Client: The target is an N-acetyltransferase from the Terrabacteria group.

Target sequence: MEFIQEENKIYLNDENNHMLAVVTFPKLQDNMVNIDHTFVDPSLRGQGVAGKLMEAAVAYFRSNGLKAKPTCSYAVKWFSEHPEYNDVLM

Starting binder: GSEEEDEEIERAIEQFSEDRREIARMLLRILRRGLRRRRGRIRRSRSPRELAEEILKEEMGDDEDNGLDETYYNIAEALLRVLLRFLQ

Computed backbone of the complex, before any changes:
């Protein structure tokens, strides 16, 4: 599954460019982002897409020296369950 | 959707903060899908809020990919109020 990465979001579109899944992380301050929304269309249910989006986001943060504050409920829970990624947390 | 419906929906989406508009557009697709499944069977006693909650729970389920919360229900209710004006 190929995610599209932008400065403040990572997302997946269908073949008609309708967004099916997204994680957003607007800038908080220098080198810090707020992971504030996740959404996955029901057509992708059962494929672990939200977790895959989080892994892609962490890779992006690591590559760019960014720290993240998770504020959406999914992201908060996900980081609590995956302490191996705590290096990107604020 | 009619052109009038599309214009009203865009106006409603624009009232949300920029960070919520992408989510609102995704919820819109889910609501339209749910309304299509229910064409002719929408109960008159059900409020727009109750219908929005039912559609989202039925279409999105309880799985781990998304947590439904008050923010999502508020957005869905607002959009559904517009959609219901153009139903039938």
């Amino acid at each position: 599954m190929e995610f599209i990465q932008e400065e403040n979001k990572i997302y997946l579109n269908d073949e008609n460019n309708h967004m099916l899944a997204v994680v957003t992380f607007p800038k908080l301050q220098d080198n810090m982002v707020n992971i504030d929304h996740t959404f996955v269309d029901p057509s992708l249910r059962g494929q672990g897409v939200a977790g895959k989006l989080m892994e892609a986001a962490v890779a992006y943060f690591r590559s760019n020296g960014l720290k993240a504050k998770p504020t959406c409920s999914y992201a908060v829970k996900w980081f609590s369950e995956h302490p191996e990624y705590n290096d990107v947390l604020m | 959707g009619s052109e009038e419906e599309d214009e009203e929906i865009e106006r409603a989406i624009e009232q949300f903060s920029e960070d919520r508009r992408e989510i609102a557009r995704m919820l819109l697709r889910i609501l339209r899908r749910g309304l299509r499944r229910r064409r002719g069977r929408i109960r008159r006693s059900r409020s727009p809020r109750e219908l929005a909650e039912e559609i989202l729970k039925e279409e999105m389920g309880d799985d781990e990919d998304n947590g439904l919360d008050e923010t999502y229900y508020n957005i869905a209710e607002a959009l559904l109020r517009v959609l219901l004006r153009f139903l039938q």

Consultant: All structures and outcomes here are computed predictions, with none measured by experiment.

Client: The first variant puts tryptophan in place of the binder's Glu59, whose backbone hydrogen-bonds to target Arg45. What happens?

Consultant: The mutation is expected to reduce affinity, and the binder has no reliable placement. Tryptophan can make the same backbone bond, so its bulk or the lost charge may be responsible.

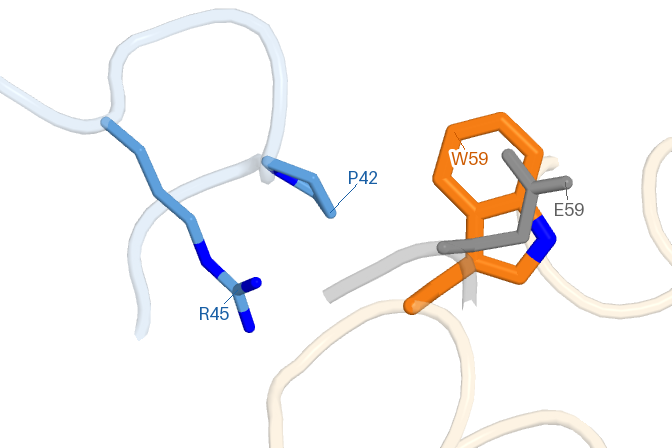
Tryptophan (orange) in place of Glu59 (gray), with target Pro42 and Arg45 in blue. Each close-up shows one of several predicted models, with close polar atoms joined by dashes; only those that persist from model to model count as bonds in the text.

Client: What about glutamate in place of Arg20 together with histidine in place of Asp65? Arg20, in helix 2, grazes target His37, while Asp65, in a loop, rests against target Val40.

Consultant: The pair is expected to enhance affinity, making this the best design so far. Glu20 still only grazes His37, and His65 lies against target Tyr74. That ring contact could help, but neither mutation can be credited separately.

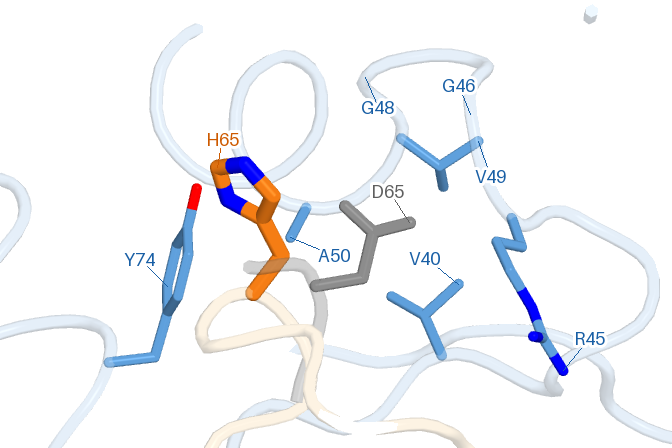
Histidine in place of Asp65, with target residues including Val40, Arg45 and Tyr74.

Client: Keeping both, suppose we put phenylalanine in place of Met26, which sits in helix 2 against target Met19, Leu20 and Phe39.

Consultant: A large reduction in affinity is expected. No dependable binding arrangement emerges. A rigid ring probably fits poorly where flexible methionine can bend among several hydrophobic neighbours.

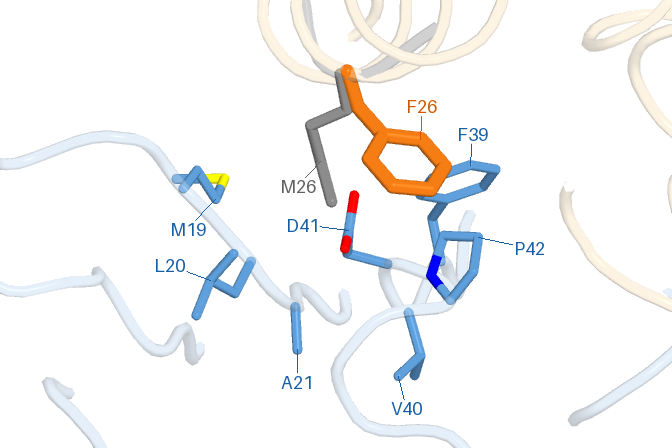
Phenylalanine in place of Met26, overlaid on the earlier design's pose, with target Met19, Leu20 and Phe39.

Client: And methionine in place of Ile30, a turn further along, which touches target Phe39 and Pro42?

Consultant: Affinity is expected to stay about the same, so isoleucine remains. Methionine meets the same two residues, and binder Arg33 gains a salt bridge to target Asp41. This patch seems to accept either hydrophobic side chain.

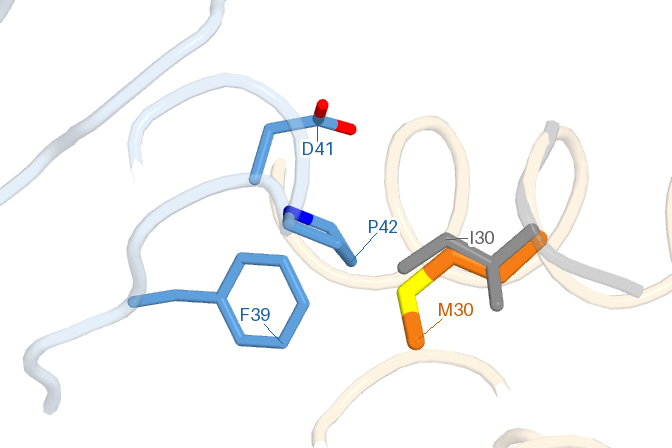
Methionine in place of Ile30, with target Phe39, Asp41 and Pro42.

Client: Binder Arg29 hydrogen-bonds to the backbone of target Met19 and forms a salt bridge with target Asp41. How does proline in place of Arg29 fare?

Consultant: It is expected to reduce affinity sharply. The complex cannot be modelled with confidence. Proline can supply neither side-chain interaction and, lacking a backbone amide hydrogen, probably disrupts helix 2 as well.

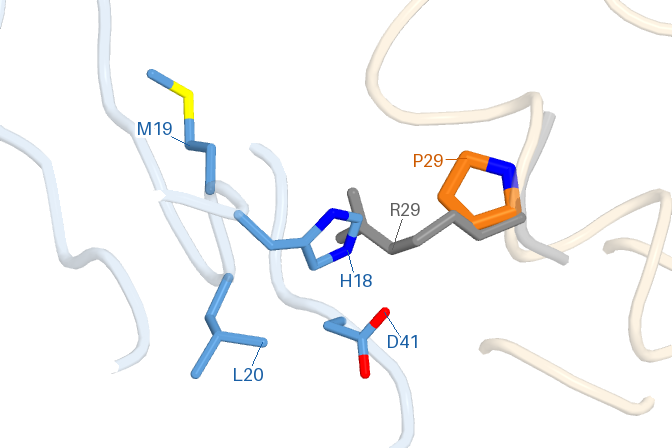
Proline in place of Arg29, with target His18, Met19, Leu20 and Asp41.

Client: What about tryptophan in place of Arg33, a helix 2 residue that only brushes target Pro42?

Consultant: Expect reduced affinity. The binder is predicted to sit differently, with Trp33 against target Lys69 and Met90. An exposed aromatic ring may favor a competing arrangement over the original one.

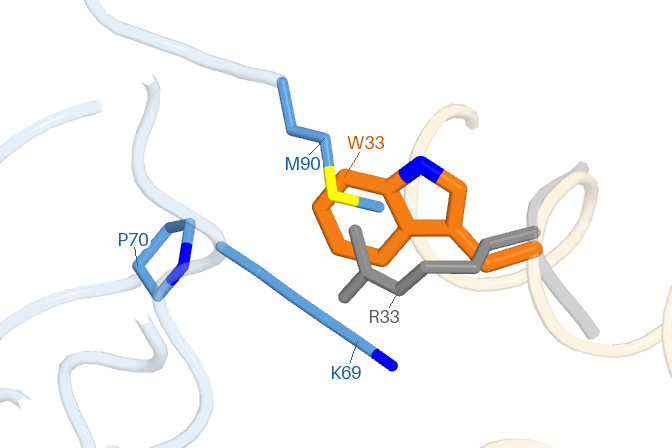
Tryptophan in place of Arg33, with the old binder overlaid on the new pose, beside target Lys69, Pro70 and Met90.

Client: And tryptophan in place of Glu22? That helix 2 glutamate makes a salt bridge with target Lys9 and leans on target Met19.

Consultant: This mutation is expected to reduce affinity. The binder's position becomes uncertain, plausibly because the lysine loses its negative partner and a bulky ring must be accommodated.

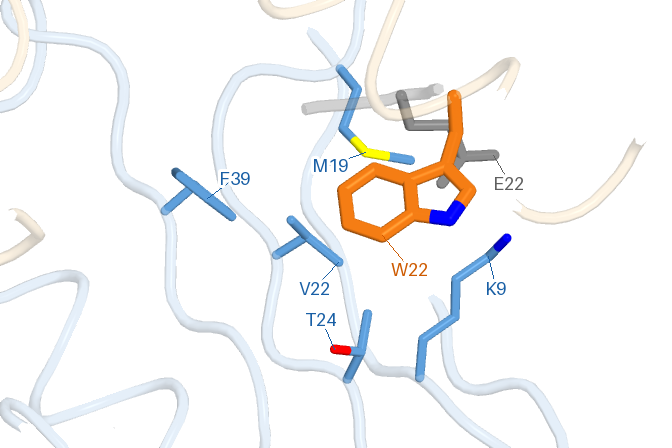
Tryptophan in place of Glu22, with target residues including Lys9 and Met19.

Client: Back at the light contact with target Pro42, what does phenylalanine in place of Arg33 do?

Consultant: It is expected to reduce affinity greatly, and no trustworthy pose results. Both aromatics fare badly here, so arginine's charge or polarity may matter. Its slight contact with Pro42 does not explain so large a loss.

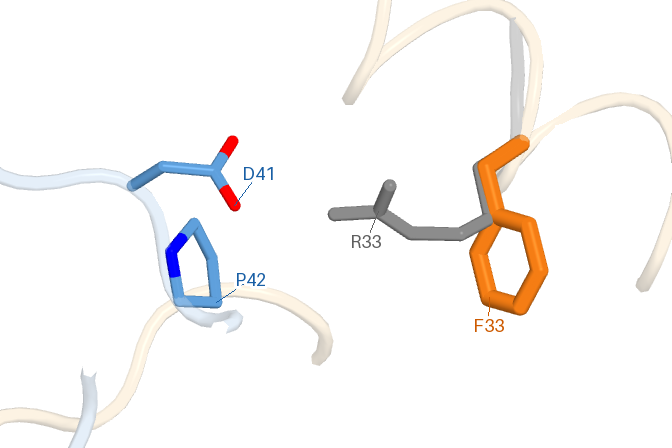
Phenylalanine in place of Arg33, overlaid on the earlier design's pose, with target Asp41 and Pro42.

Client: Next is glutamate in place of Ile30, the binder residue lying against target Phe39 and Pro42.

Consultant: A steep reduction in affinity is expected. The binder finds no convincing placement. Since methionine is tolerated, the likely problem is the cost of pulling a charged group out of water and onto a hydrophobic patch.

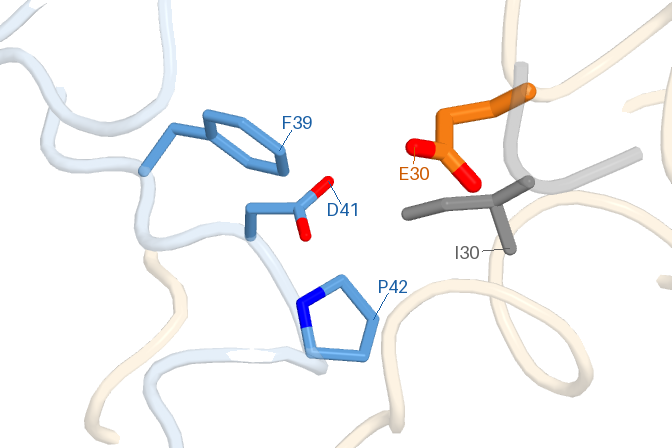
Glutamate in place of Ile30, with target Phe39, Asp41 and Pro42.

Client: How about valine in place of Met26, amid target Met19, Leu20 and Phe39?

Consultant: That is expected to reduce affinity severely, leaving the binding geometry unresolved. Valine is hydrophobic but short and branched near the backbone, so it probably cannot reach across the surface that methionine covers.

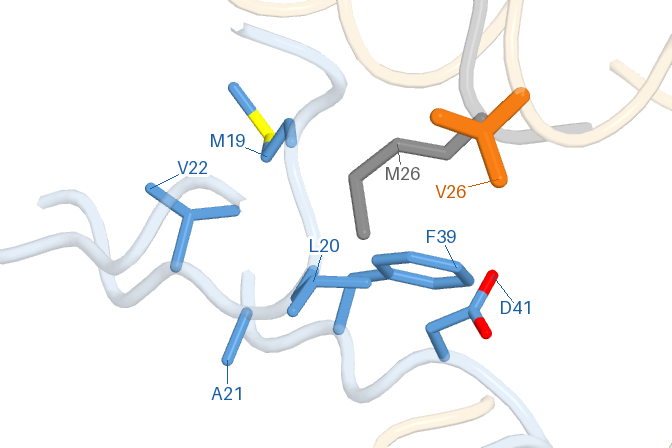
Valine in place of Met26, with target residues including Met19, Leu20 and Phe39.

Client: What of aspartate in place of Glu22, the binder's partner for target Lys9 and Met19?

Consultant: This is expected to enhance affinity, and it joins the best design so far. Asp22 keeps both the salt bridge and the Met19 contact, while binder Asp19 now touches target Pro26. The shorter acid may hold its charge in position with less flexibility, or let the helix settle more snugly.

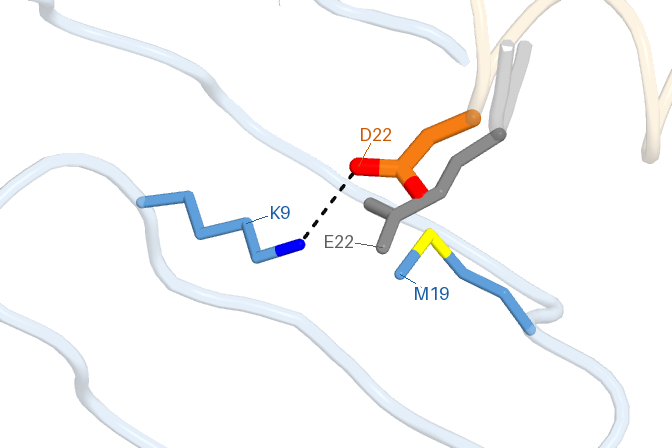
Aspartate in place of Glu22, with target Lys9 and Met19.

Client: Then glutamine in place of Asp22, with those same contacts to target Lys9 and Met19?

Consultant: Expect a large reduction in affinity. Glutamine still touches Met19, but offers Lys9 only a neutral hydrogen bond. Binder Asp19 also loses contact with target Pro26, and binder Ile23 with target His37. Taken with the tryptophan variant, this suggests that position 22 needs a negative charge.

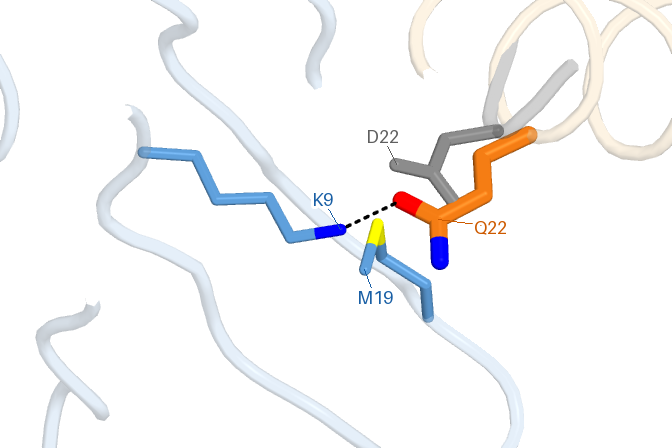
Glutamine in place of Asp22, with target Lys9 and Met19.

Client: In helix 2, Asp19 touches target Pro26 and lies near target Asp36. What follows from serine in place of Asp19?

Consultant: Enhanced affinity is expected, so serine is carried forward. Ser19 hydrogen-bonds to Asp36 and rests on target Thr24. Binder Asn66 gains contact with target Phe39 and binder Tyr72 bonds to target His37, though binder Glu59 loses its bond to target Arg45. Trading repulsion between two acids for a hydrogen bond is the likely benefit.

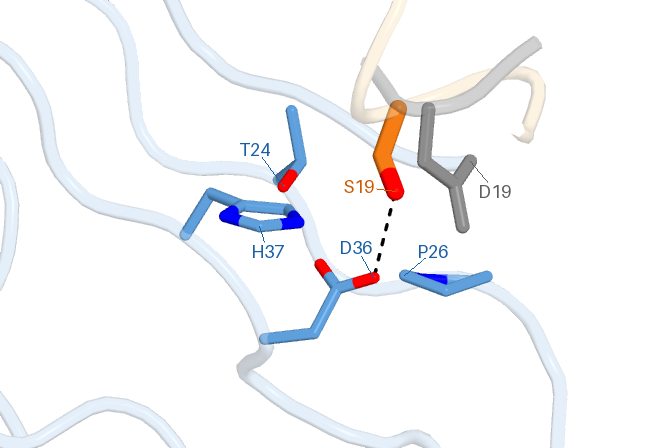
Serine in place of Asp19, with target Thr24, Pro26, Asp36 and His37.

Client: On that design, what about isoleucine in place of Met26, which still meets target Met19, Leu20 and Phe39?

Consultant: Little change in affinity is expected, and methionine stays. Ile26 keeps Met19 and Phe39 but exchanges Leu20 for target Asp41. Binder His65 loses contacts with target Val40 and Ala50, as does binder Asn66 with Phe39. One carbon larger than valine, isoleucine may fill just enough space in this design.

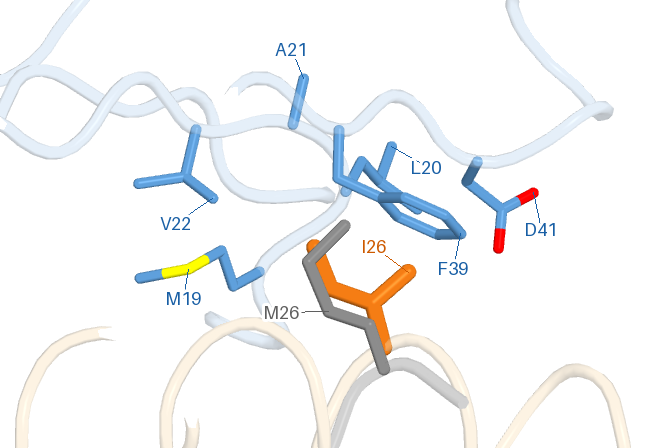
Isoleucine in place of Met26, with target residues including Met19, Leu20, Phe39 and Asp41.

Client: And histidine in place of Tyr72? That helix 4 tyrosine hydrogen-bonds to target His37 and lies against both it and target Phe39.

Consultant: The mutation is expected to enhance affinity, giving a new best design so far. His72 keeps the hydrogen bond and the Phe39 contact. Binder Asn66 gains a backbone-to-backbone hydrogen bond with target Val40, and binder Leu68 and Thr71 meet Phe39 and His37, respectively. Binder Arg33 loses its salt bridge to target Asp41, and binder His65 leaves target Val40 and Ala50. The smaller ring may let helix 4 and the preceding loop fit closer.

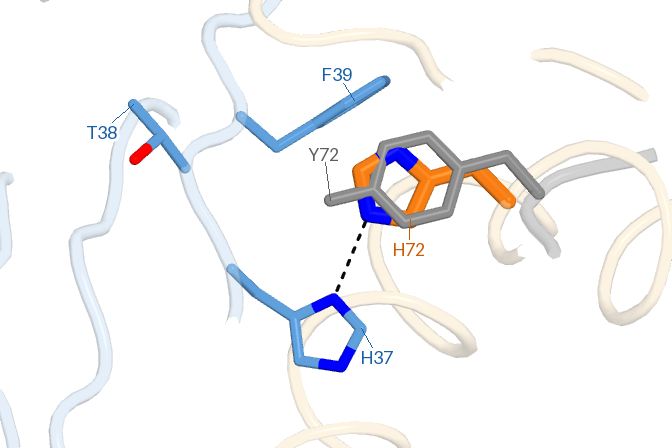
Histidine in place of Tyr72, with target His37, Thr38 and Phe39.

Client: Binder Met26 now touches target Ala21 as well as Met19, Leu20 and Phe39. How does isoleucine in place of Met26 fare here?

Consultant: Here it is expected to reduce affinity. Ile26 reaches only Met19 and Phe39. Binder Asn66 loses its bond to target Val40, and binder Leu68 leaves Phe39. Binder His72 switches its hydrogen bond from target His37 to the backbone of target Thr38, while binder Ser19 gains contact with His37. The newer fit seems to depend more on methionine, so a mutation tolerated in one design can be costly in another.

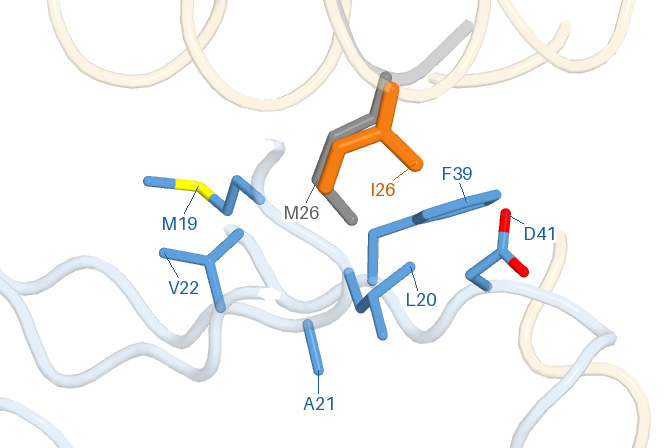
Isoleucine in place of Met26, with target residues including Met19, Leu20, Ala21 and Phe39.

Client: What about proline in place of Glu64, a binder loop residue that skims target Tyr74?

Consultant: Affinity is expected to be essentially unchanged, so glutamate stays. Pro64 also just skims Tyr74. Binder His65 gains a hydrogen bond to that tyrosine, while binder Leu68 loses contact with target Phe39. A peripheral loop probably accommodates proline more easily than an interface helix does.

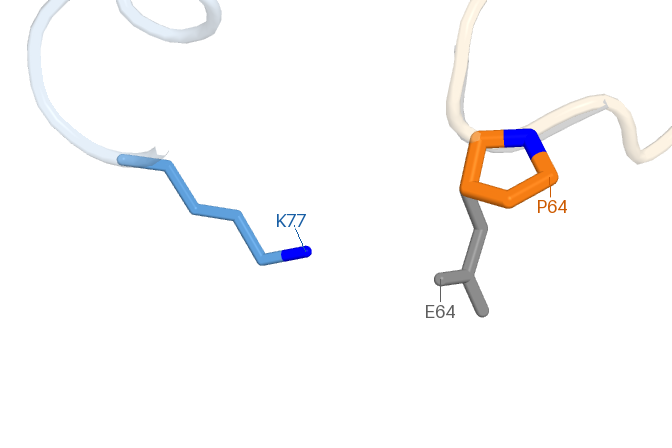
Proline in place of Glu64, with target Lys77.

Client: Binder His65 rests against target Tyr74. What if aspartate in place of His65 restores the starting residue?

Consultant: No appreciable change in affinity is expected, and histidine is retained. Aspartate touches Tyr74 too, so the histidine ring seems dispensable here. That hints that Glu20 matters in the earlier pair, but the design has changed since, so it is not proof.

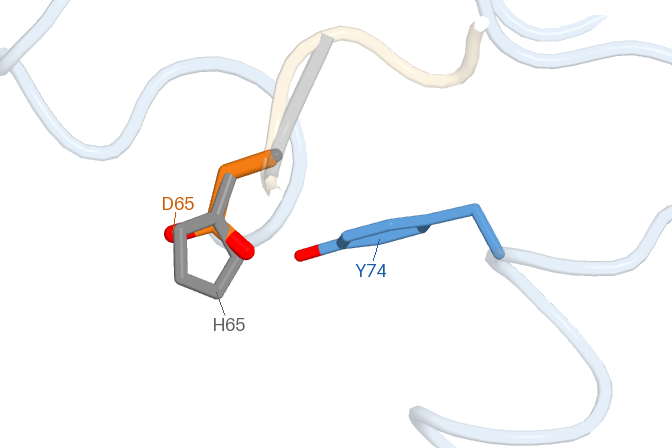
Aspartate in place of His65, with target Tyr74.

Client: And leucine in place of Arg46, in a binder loop with no consistent target contact?

Consultant: Expected affinity stays about level, and the mutation is not kept. Leucine makes no lasting contact either, so this position probably lies outside the interface.

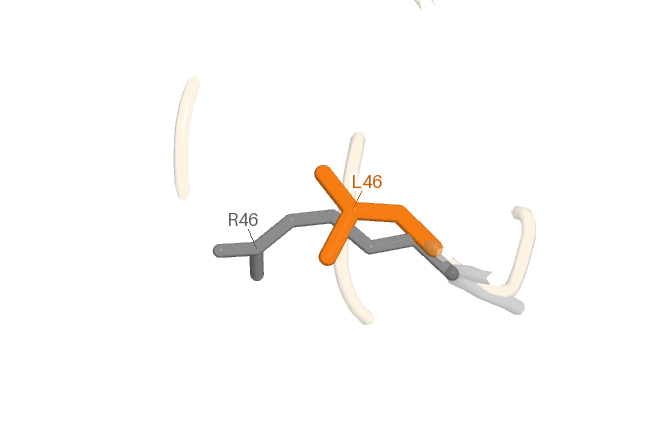
Leucine in place of Arg46, with no target residue near enough to draw.

Client: Which design is best overall?

Consultant: The one with serine in place of Asp19, glutamate in place of Arg20, aspartate in place of Glu22, histidine in place of Asp65 and histidine in place of Tyr72. Together these are expected to enhance affinity greatly over the start, and the interface is predicted with confidence.

Final binder: GSEEEDEEIERAIEQFSESERDIARMLLRILRRGLRRRRGRIRRSRSPRELAEEILKEEMGDDEHNGLDETHYNIAEALLRVLLRFLQ

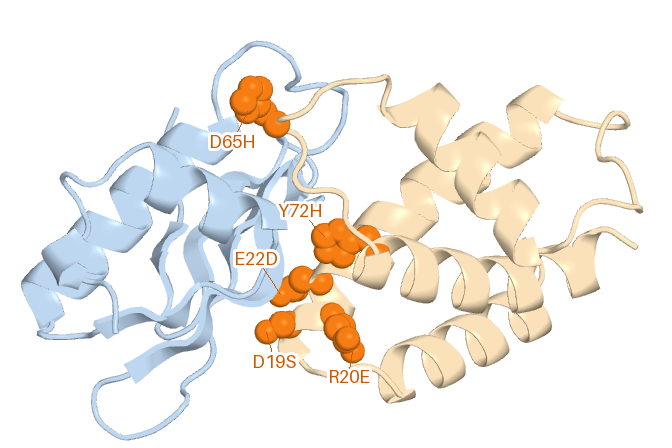
The final complex, with the target pale blue, the binder pale orange and side chains that differ from the start as orange spheres.

Client: So what does this target want from a binder?

Consultant: The predictions favor a hydrophobic centre around target Phe39, covered by binder Ile23, Met26, Leu27, Ile30, Met60 and Leu68. Position 26 does best with long, flexible methionine, which also reaches target Met19, Leu20 and Ala21. Position 30 accepts isoleucine or methionine.

Around that centre, they favor compact polar partners: serine at 19 for target Asp36, an acid at 22, preferably aspartate, for target Lys9, and histidine at 72 for target His37. Binder Arg29 and Asn66 add hydrogen bonds to the target's backbone, while binder positions 46, 64 and 65 tolerate the mutations tried.

They disfavor an acid at 19 or 30, a neutral residue at 22, valine or phenylalanine at 26, proline at 29 within the helix, and bulky aromatics at 33 or 59.